Student: The target is a halobacterial output domain-containing protein from Natronoarchaeum.

Target sequence: MSSTALSDESARTVAEKVVDAISDAEGEAATELTPPLYDAIDPEALDAVTESMNSEGTIAFEYCGHEVRVDGDGEISIDG

Starting antibody Fv, numbered sequentially along each chain: VH: EVQLVQSGAEVKKPGESLKISCKGSGYSFTYYLIGWVRQMPGKGLEWMGIILPDDSLIRYSPSFQGQVTISADKSISTAYLQWSSLKASDTAMYYCARINVFINSIKFWGQGTLVTVSS VL: DIQMTQSPSSLSASVGDRVTITCRASQSYGNRLNWYQQKPGKAPKLLIYAASSLQSGVPSRFSGSGSGTDFTLTISSLQPEDFATYYCQQGSFSSGTFGQGTKVEVK

Backbone model:
């Protein structure tokens, strides 16, 4: 079966992608992060900003001691 | 270190224009939302609006839509708040702030710019 | 639109007292509630984010609690530098999100 997981990933919100990236970087499940992501995040604000950005734009923020960057294409990097 | 440094206090008359500034340093200026907050004498804090300084996003609180202009000059890492015609009721302290969009919190604030509008 | 109501509007306290300030939201936006301290002539300072998370560099005598629509800031043993005005904040940047403030004064 080809990796139609790409279609599942493209359906994920930017906020969900950020949660996954931080969980991977920390080596911890999202529910174990501090503060718990599902209680702390403002996904509407992050999604609204990324939808407005051109493809070369970047929005950044701190979370769990990392600097998280999201570009206009929804690509995420962690500079931790 | 992250710093937001605002322009100095202003004393103006009604009807005059004004543009105050907020210079960011110690970080990638265009990557972070800058917000403006008003505090009228003896009153609480009020959101005015936000900008992502690459000009991809500008959003105003409904109370301030059409009352002020928020802008930025990314070449000098500076955000602006501007009035075309000041009123006495614009007398207030104005803060700029760097916003964490993910958790909707404000760790970094400018020192404030006092604007006094009187005859 | 969230309305944030703080109680009390002001209080008088002595050094060493336990101080409790409450914030009530008109509707729940999860636990994205922040607390700020402001001294006269100074910018606000973030104390607590996400209802209960202590901002780095803030003394451990400050704590936050609550969920849904009812939130509390506690100062376990008031210090001289804690006389200030405290604000809660929640919601989006477009809807006016700060409480009206609670002034903590010297008794």
């Amino acid at each position: 079966m080809s990796s139609t997981a790409l279609s599942d990933e493209s359906a994920r919100t930017v906020a969900e992608k950020v949660v996954d990236a931080i969980s991977d970087a920390e080596g911890e499940a999202a529910t174990e992060l501090t503060p718990p992501l599902y209680d702390a995040i403002d996904p509407e604000a992050l999604d609204a900003v990324t939808e407005s950005m051109n493809s070369e734009g970047t929005i950044a923020f701190e979370y769990c001691g990392h600097e998280v960057r999201v570009d206009g294409d929804g690509e995420i990097s962690i500079d931790g | 270190e992250v710093q937001l440094v605002q322009s100095g206090a202003e004393v103006k008359k009604p009807g005059e224009s004004l543009k105050i500034s907020c210079k960011g340093s110690g970080y990638s200026f265009t990557y972070y939302l800058i917000g403006w907050v008003r505090q009228m004498p003896g009153k609480g804090l009020e959101w005015m609006g936000i900008i992502l300084p690459d000009d991809s996003l500008i959003r105003y609180s409904p109370s301030f839509q059409g009352q002020v202009t928020i802008s930025a000059d990314k070449s000098i890492s500076t955000a602006y708040l501007q009035w075309s015609s000041l009123k006495a009721s614009d007398t207030a302290m104005y803060y700029c702030a760097r916003i964490n969009v993910f958790i909707n919190s404000i760790k970094f604030w400018g020192q404030g710019t006092l604007v006094t509008v009187s005859s | 639109d969230i309305q944030m109501t703080q109680s009390p509007s002001s209080l008088s306290a002595s050094v060493g007292d336990r101080v409790t300030i409450t914030c009530r939201a008109s509707q729940s936006y999860g636990n994205r509630l922040n607390w700020y301290q402001q001294k006269p002539g100074k910018a606000p300072k973030l104390l607590i984010y996400a209802a209960s998370s202590l901002q780095s560099g803030v003394p451990s005598r400050f704590s936050g609690s609550g969920s849904g629509t009812d939130f509390t800031l506690t100062i376990s043993s008031l210090q001289p530098e804690d006389f200030a005005t405290y604000y809660c904040q929640q919601g989006s940047f477009s809807s006016g999100t700060f409480g009206q403030g609670t002034k903590v004064e010297v008794k």

Tutor: None of these antibodies has been made or assayed, so every structure and binding effect is a prediction.

Student: What does mutating heavy-chain tyrosine 32 to arginine do?

Tutor: Computed binding goes down sharply, so the starting design remains our reference, the best so far. In CDR-H1, the tyrosine rests on target Ala60 and hydrogen-bonds to Glu67. Arginine keeps Ala60, reaches Phe61 and forms salt bridges with Glu62 and Glu67, while light-chain Ala50 loses target Ala40. These contacts don't explain so large a drop.

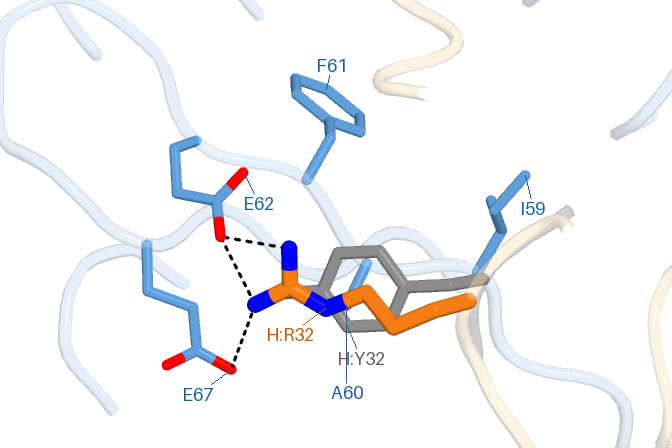
Heavy-chain tyrosine 32 (gray) to arginine (orange), with target Ala60, Phe61, Glu62 and Glu67 in blue. Only one of the repeated predictions is pictured each time, with dashes for its possible hydrogen bonds; some don't hold up in repeat predictions, and the text doesn't count them.

Student: And heavy-chain phenylalanine 102 to leucine?

Tutor: Predicted binding is about the same, and the reference stays. This CDR-H3 residue gives up target Val18 and Leu46 but keeps Ile41, Phe61, Tyr63 and its backbone hydrogen bond with Asp42. A smaller hydrophobic side chain seems sufficient for this pocket.

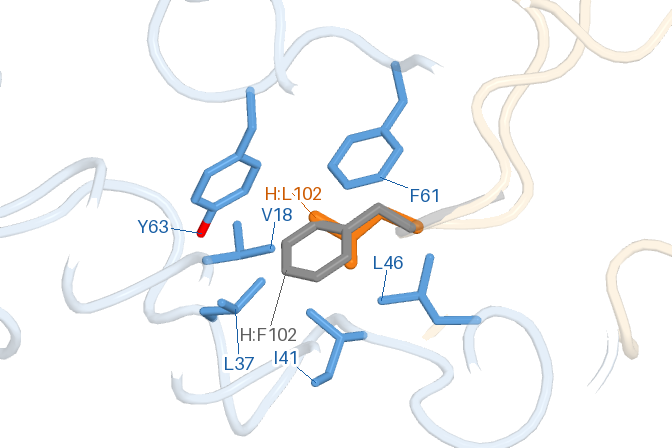
Heavy-chain phenylalanine 102 to leucine, with target Val18, Ile41, Leu46, Phe61 and Tyr63.

Student: What about heavy-chain tyrosine 31 to lysine with tyrosine 32 to leucine?

Tutor: The pair is predicted to bind far worse and is dropped. Heavy-chain Tyr31 originally lies across target strand residues Thr58, Ala60 and Arg69, while its neighbor bonds to Glu67. The variant has no reliable pose, and neither mutation can be singled out.

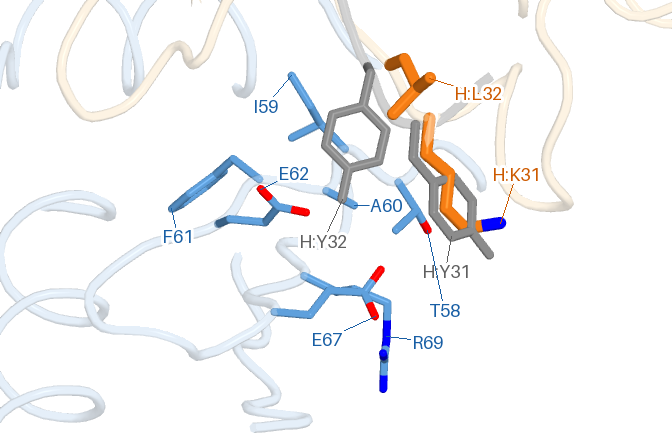
Heavy-chain tyrosine 31 to lysine and tyrosine 32 to leucine, with target Thr58, Ala60, Glu67 and Arg69.

Student: Take heavy-chain tyrosine 31 to leucine, arginine 98 to tyrosine and phenylalanine 108 to histidine.

Tutor: Computed binding goes down, so none is kept. Leucine preserves the tyrosine's contacts, and position 108 only grazes the target to begin with. Position 98 loses its salt bridge with target Glu62, a possible cause that this step doesn't isolate.

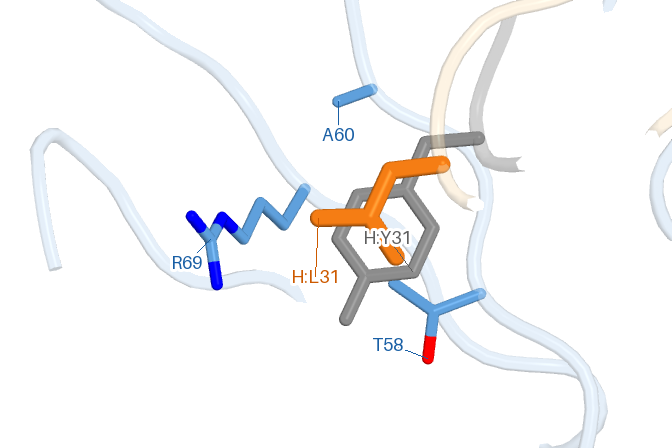
Heavy-chain tyrosine 31 to leucine, with target Thr58, Ala60 and Arg69.

Student: How does heavy-chain tyrosine 31 to glycine fare?

Tutor: Predicted binding hardly moves, and tyrosine stays. Glycine loses the packing against target Thr58, Ala60 and Arg69 but retains the backbone hydrogen bond with Ala60, which needs no side chain. The ring appears dispensable.

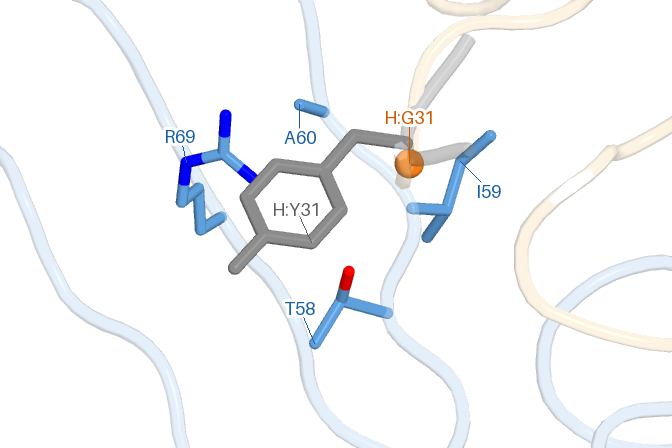
Heavy-chain tyrosine 31 to glycine, with target Thr58, Ala60 and Arg69.

Student: What of heavy-chain serine 28 to leucine, plus light-chain tyrosine 49 to glutamate and serine 53 to glycine?

Tutor: Computed binding holds level, and the reference stands. Either residue at heavy-chain 28 merely brushes target Arg69. Both light-chain positions let go of target Pro35, suggesting those contacts contribute little.

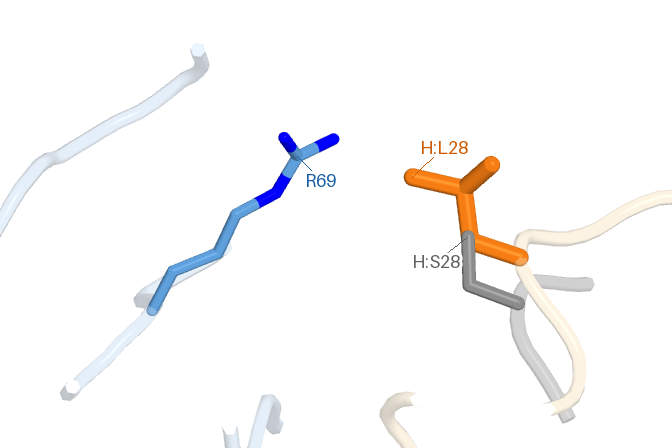
Heavy-chain serine 28 to leucine, with target Arg69.

Student: And heavy-chain leucine 33 to aspartate?

Tutor: That is predicted to diminish binding greatly, so leucine stays. This CDR-H1 leucine sits against target Ile59. The variant cannot be placed with confidence, but burying a charge beside a hydrophobic side chain is probably costly.

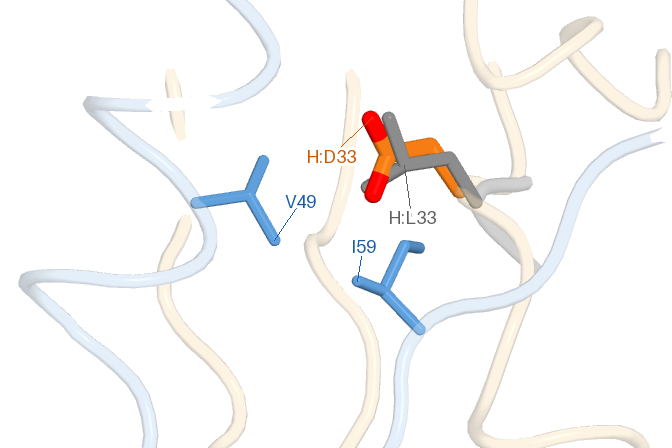
Heavy-chain leucine 33 to aspartate, overlaid on the reference pose, with target Val49 and Ile59.

Student: How about heavy-chain tyrosine 32 to valine with leucine 33 to tyrosine?

Tutor: This variant is predicted to bind much more weakly and is discarded. Valine cannot supply the hydrogen bond to target Glu67, and tyrosine might crowd target Ile59. Without a dependable pose, both explanations are conjecture.

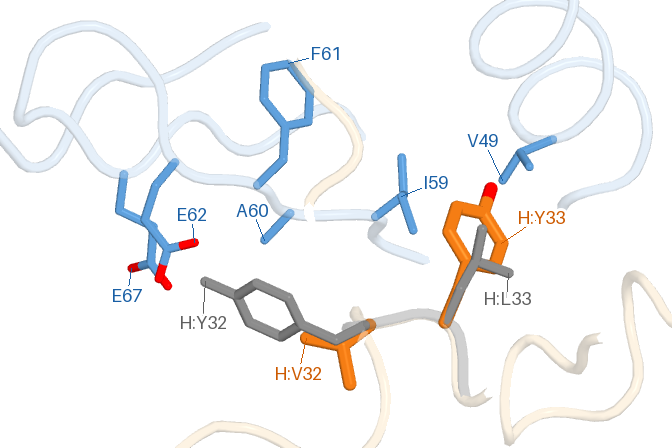
Heavy-chain tyrosine 32 to valine and leucine 33 to tyrosine, overlaid on the reference pose, with target Val49, Ile59, Ala60 and Glu67.

Student: What does heavy-chain leucine 57 to phenylalanine do?

Tutor: Computed binding goes up, making this the new reference. In CDR-H2, leucine reaches only target Val49, whereas phenylalanine also covers Ala48 and Ser52. The broad ring probably suits a helix face whose small side chains leave room for it.

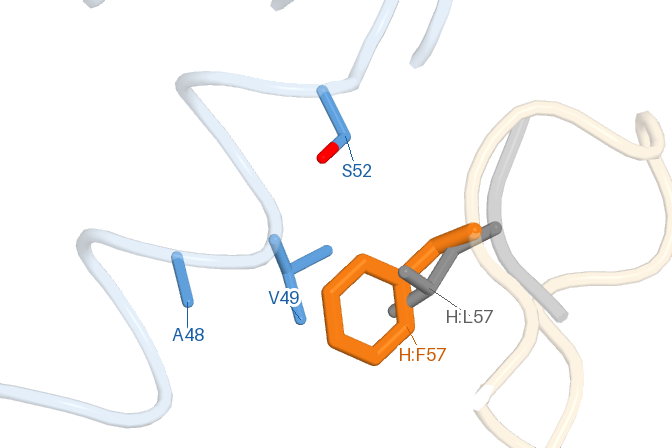
Heavy-chain leucine 57 to phenylalanine, with target Ala48, Val49 and Ser52.

Student: On that background, what about heavy-chain phenylalanine 102 to leucine?

Tutor: Again, predicted binding is essentially unchanged, and phenylalanine stays. Leucine loses target Val18, Ile22 and Leu46 but holds Ile41, Phe61, Tyr63 and the backbone bond with Asp42. The ring's extra reach seems to add little.

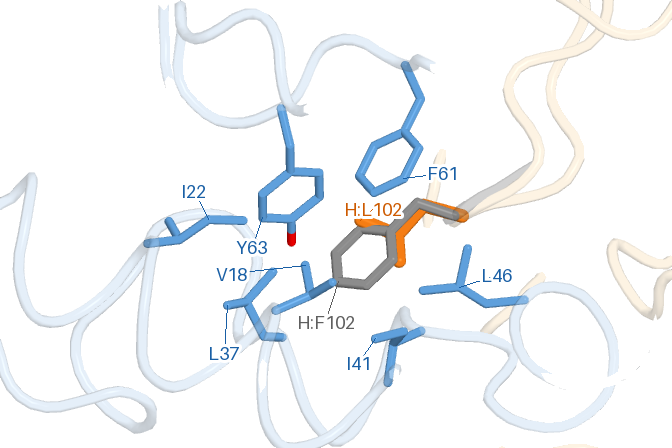
Heavy-chain phenylalanine 102 to leucine, with target Val18, Ile22, Ile41, Phe61 and Tyr63.

Student: And light-chain serine 53 to threonine?

Tutor: It is predicted to bind about equally well and isn't adopted. Serine in CDR-L2 skims target Pro35, while threonine, with its extra methyl group, packs against it. That addition is apparently too small to matter.

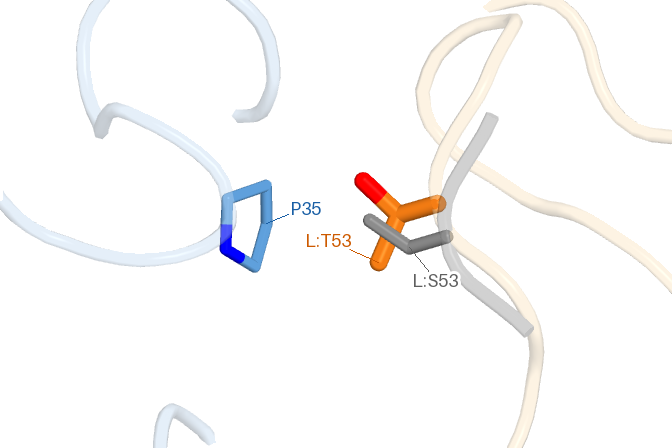
Light-chain serine 53 to threonine, with target Pro35.

Student: What happens with heavy-chain aspartate 55 to asparagine, plus light-chain asparagine 31 to tyrosine and phenylalanine 93 to leucine?

Tutor: Together they are predicted to boost binding, and all enter the reference. In CDR-L1, Tyr31 keeps asparagine's backbone hydrogen bond with target Asp39 and spreads over Pro35, Pro36, Asp39 and Ala40. Aromatic rings often pack well against prolines. In CDR-L3, Leu93 still touches target Ala45 and adds a hydrogen bond from its backbone to Asp42. Heavy-chain 55 makes no lasting contact either way.

Elsewhere, light-chain Arg32 gains a salt bridge with target Asp42, while heavy-chain Tyr32 and Leu33 lose target Glu67 and Ile59, respectively. The new ring is a plausible contributor, but the credit belongs to the set.

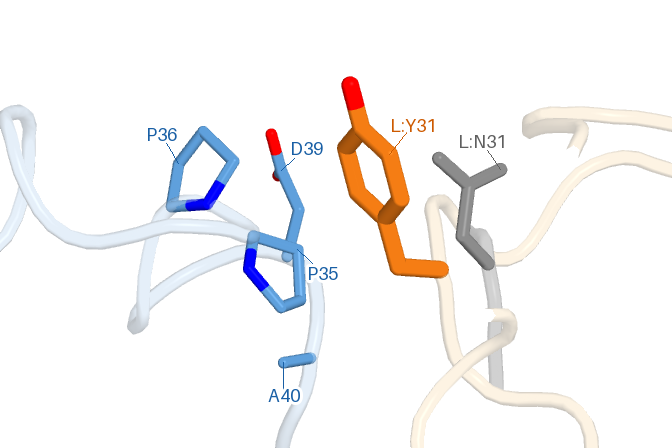
Light-chain asparagine 31 to tyrosine, with target Pro35, Pro36, Asp39 and Ala40.

Student: Consider heavy-chain phenylalanine 57 to leucine, with light-chain tyrosine 31 to asparagine and glycine 91 to serine.

Tutor: The combination is predicted to bind worse, so the reference holds. Heavy-chain 57 loses target Ala48, and light-chain 31 retreats from the proline loop, just grazing Asp39. Light-chain 91 scarcely meets target Asp42 before or after. Losing the aromatic packing probably hurts, though each ring's share is unknown.

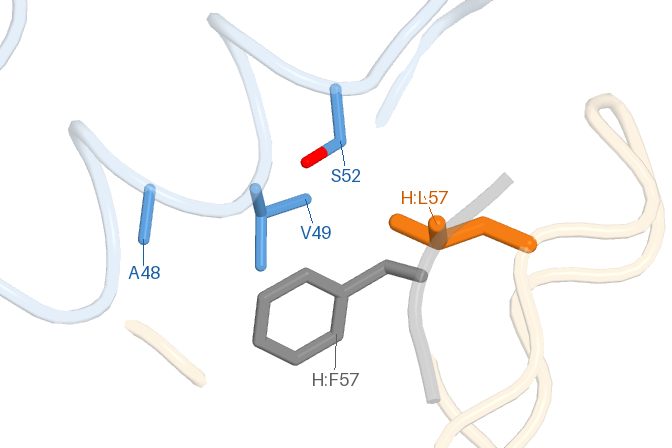
Heavy-chain phenylalanine 57 to leucine, with target Ala48, Val49 and Ser52.

Student: What about heavy-chain leucine 52 to phenylalanine?

Tutor: Computed binding stays roughly level, and leucine remains. The CDR-H2 ring keeps target Met53 and adds Val49 and Ile59, while heavy-chain Asn55 gains hydrogen bonding to target Ser52. The contacts don't reveal why this brings no benefit.

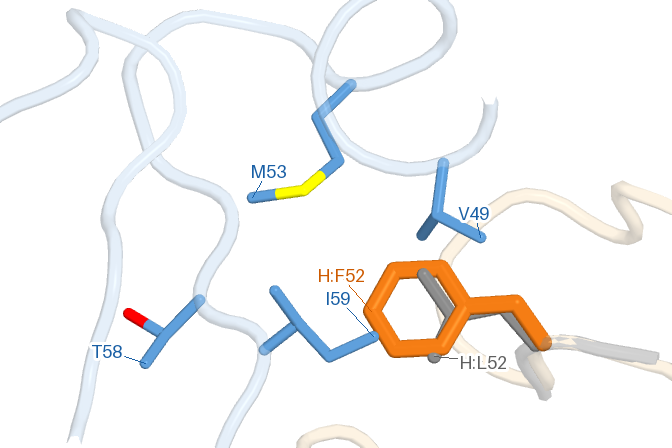
Heavy-chain leucine 52 to phenylalanine, with target Val49, Met53 and Ile59.

Student: And light-chain tyrosine 31 to asparagine, serine 53 to arginine and glycine 91 to aspartate?

Tutor: This design is predicted to bind more weakly and is set aside. Asparagine holds target Asp39 but loses Pro35, Pro36 and Ala40, and arginine only skims Thr34 and Pro35. The new aspartate puts a negative charge near target Asp42. Lost packing and repulsion could both contribute.

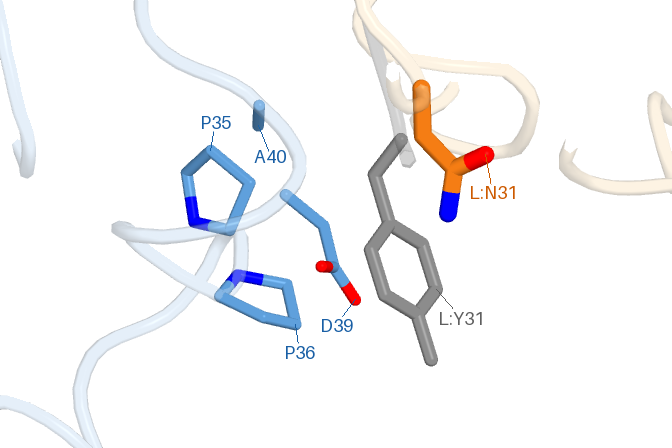
Light-chain tyrosine 31 to asparagine, with target Pro35, Pro36, Asp39 and Ala40.

Student: How about heavy-chain arginine 98 to glycine and phenylalanine 102 to tryptophan, with light-chain arginine 32 to lysine?

Tutor: Computed binding goes down, and none is carried forward. Light-chain Arg32 lies along target Ala40, Ile41 and Asp42, bonding to the Ile41 backbone and pairing with Asp42. Lysine, lacking arginine's flat guanidinium group, keeps only glancing contact, which may explain the drop. Tryptophan might also strain the pocket, where it trades target Ile22 and Leu37 for Ala15, Val19 and Pro43. Heavy-chain 98 has no stable contact in either design.

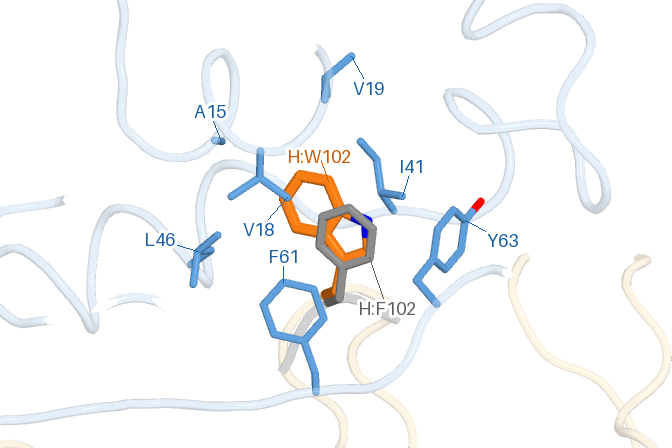
Heavy-chain phenylalanine 102 to tryptophan, with target Ala15, Val19, Ile41, Phe61 and Tyr63.

Student: What about heavy-chain phenylalanine 102 to leucine with light-chain serine 92 to lysine?

Tutor: The pair is predicted to bind more tightly and becomes the reference. In CDR-L3, serine only brushes target Asp42, whereas lysine packs against it and forms a salt bridge with Glu44. Leucine again keeps target Ile41, Phe61 and Tyr63. Light-chain Arg32 exchanges its salt bridge for contacts with target Asp39 and the Tyr38 backbone. Since leucine alone is neutral on earlier references, a positive charge at this acidic patch is the likelier cause, though no step isolates it.

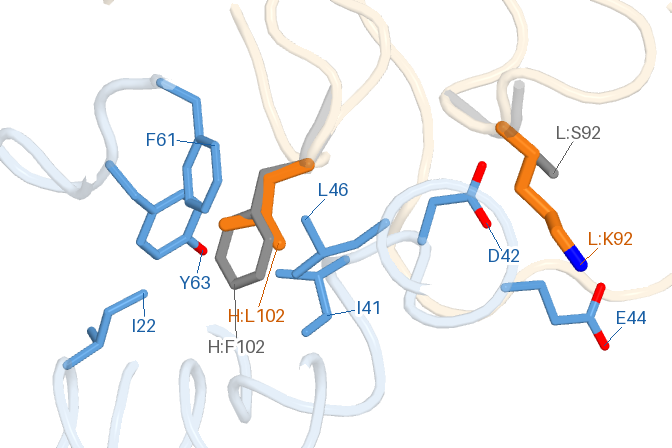
Heavy-chain phenylalanine 102 to leucine and light-chain serine 92 to lysine, with target Ile41, Asp42, Glu44, Phe61 and Tyr63.

Student: And light-chain serine 94 to phenylalanine?

Tutor: Predicted binding is little changed, so serine stays. It barely reaches target Asp42, while the ring settles on Ala45 and Ala48, and heavy-chain Leu33 regains target Ile59. Why that added packing doesn't help is unclear.

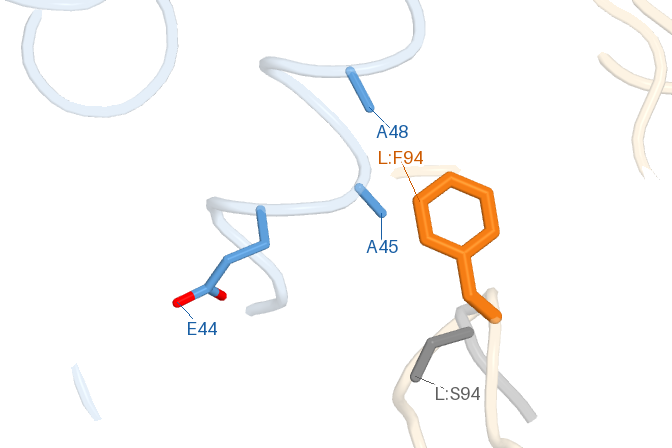
Light-chain serine 94 to phenylalanine, with target Glu44, Ala45 and Ala48.

Student: Which design is best overall?

Tutor: The current reference, which is predicted to bind far better than the start, with a confidently modelled interface. It carries heavy-chain Asn55, Phe57 and Leu102, and light-chain Tyr31, Lys92 and Leu93.

Its sequence: VH: EVQLVQSGAEVKKPGESLKISCKGSGYSFTYYLIGWVRQMPGKGLEWMGIILPDNSFIRYSPSFQGQVTISADKSISTAYLQWSSLKASDTAMYYCARINVLINSIKFWGQGTLVTVSS VL: DIQMTQSPSSLSASVGDRVTITCRASQSYGYRLNWYQQKPGKAPKLLIYAASSLQSGVPSRFSGSGSGTDFTLTISSLQPEDFATYYCQQGKLSSGTFGQGTKVEVK

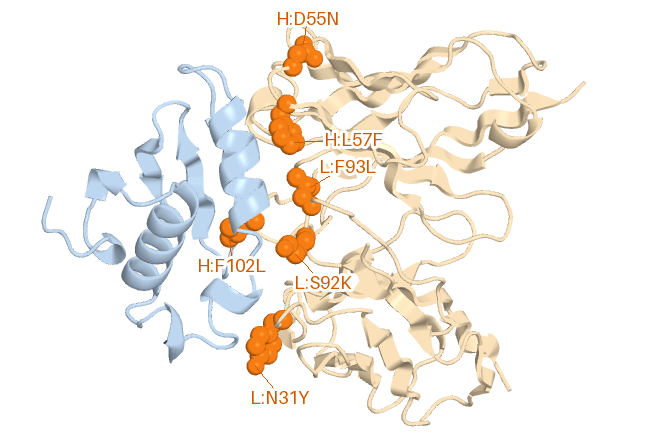
The whole final complex, with the target pale blue, the antibody pale orange and side chains that differ from the start as orange spheres.

Student: What does this target want from a binder?

Tutor: The predictions favor a hydrophobic CDR-H3 tip, heavy-chain 101 to 103, against target Ile41, Phe61 and Tyr63, with leucine sufficient at 102. Around it, they favor aromatic rings at heavy-chain 57, on the target helix around Val49, and probably at light-chain 31, over target Pro35 and Pro36. The acidic target stretch from Asp39 to Glu44 appears to suit light-chain Arg32 and Lys92, though that evidence comes from combined mutations.

They also favor keeping heavy-chain Tyr32 and Leu33, and perhaps Arg98, while heavy-chain 31 can manage on its backbone bond. They argue against arginine at heavy-chain 32, aspartate at heavy-chain 33 and, less certainly, a negative charge beside target Asp42. Extra packing from heavy-chain 52 or light-chain 53 or 94 brings no predicted gain, so new contacts alone are a poor guide.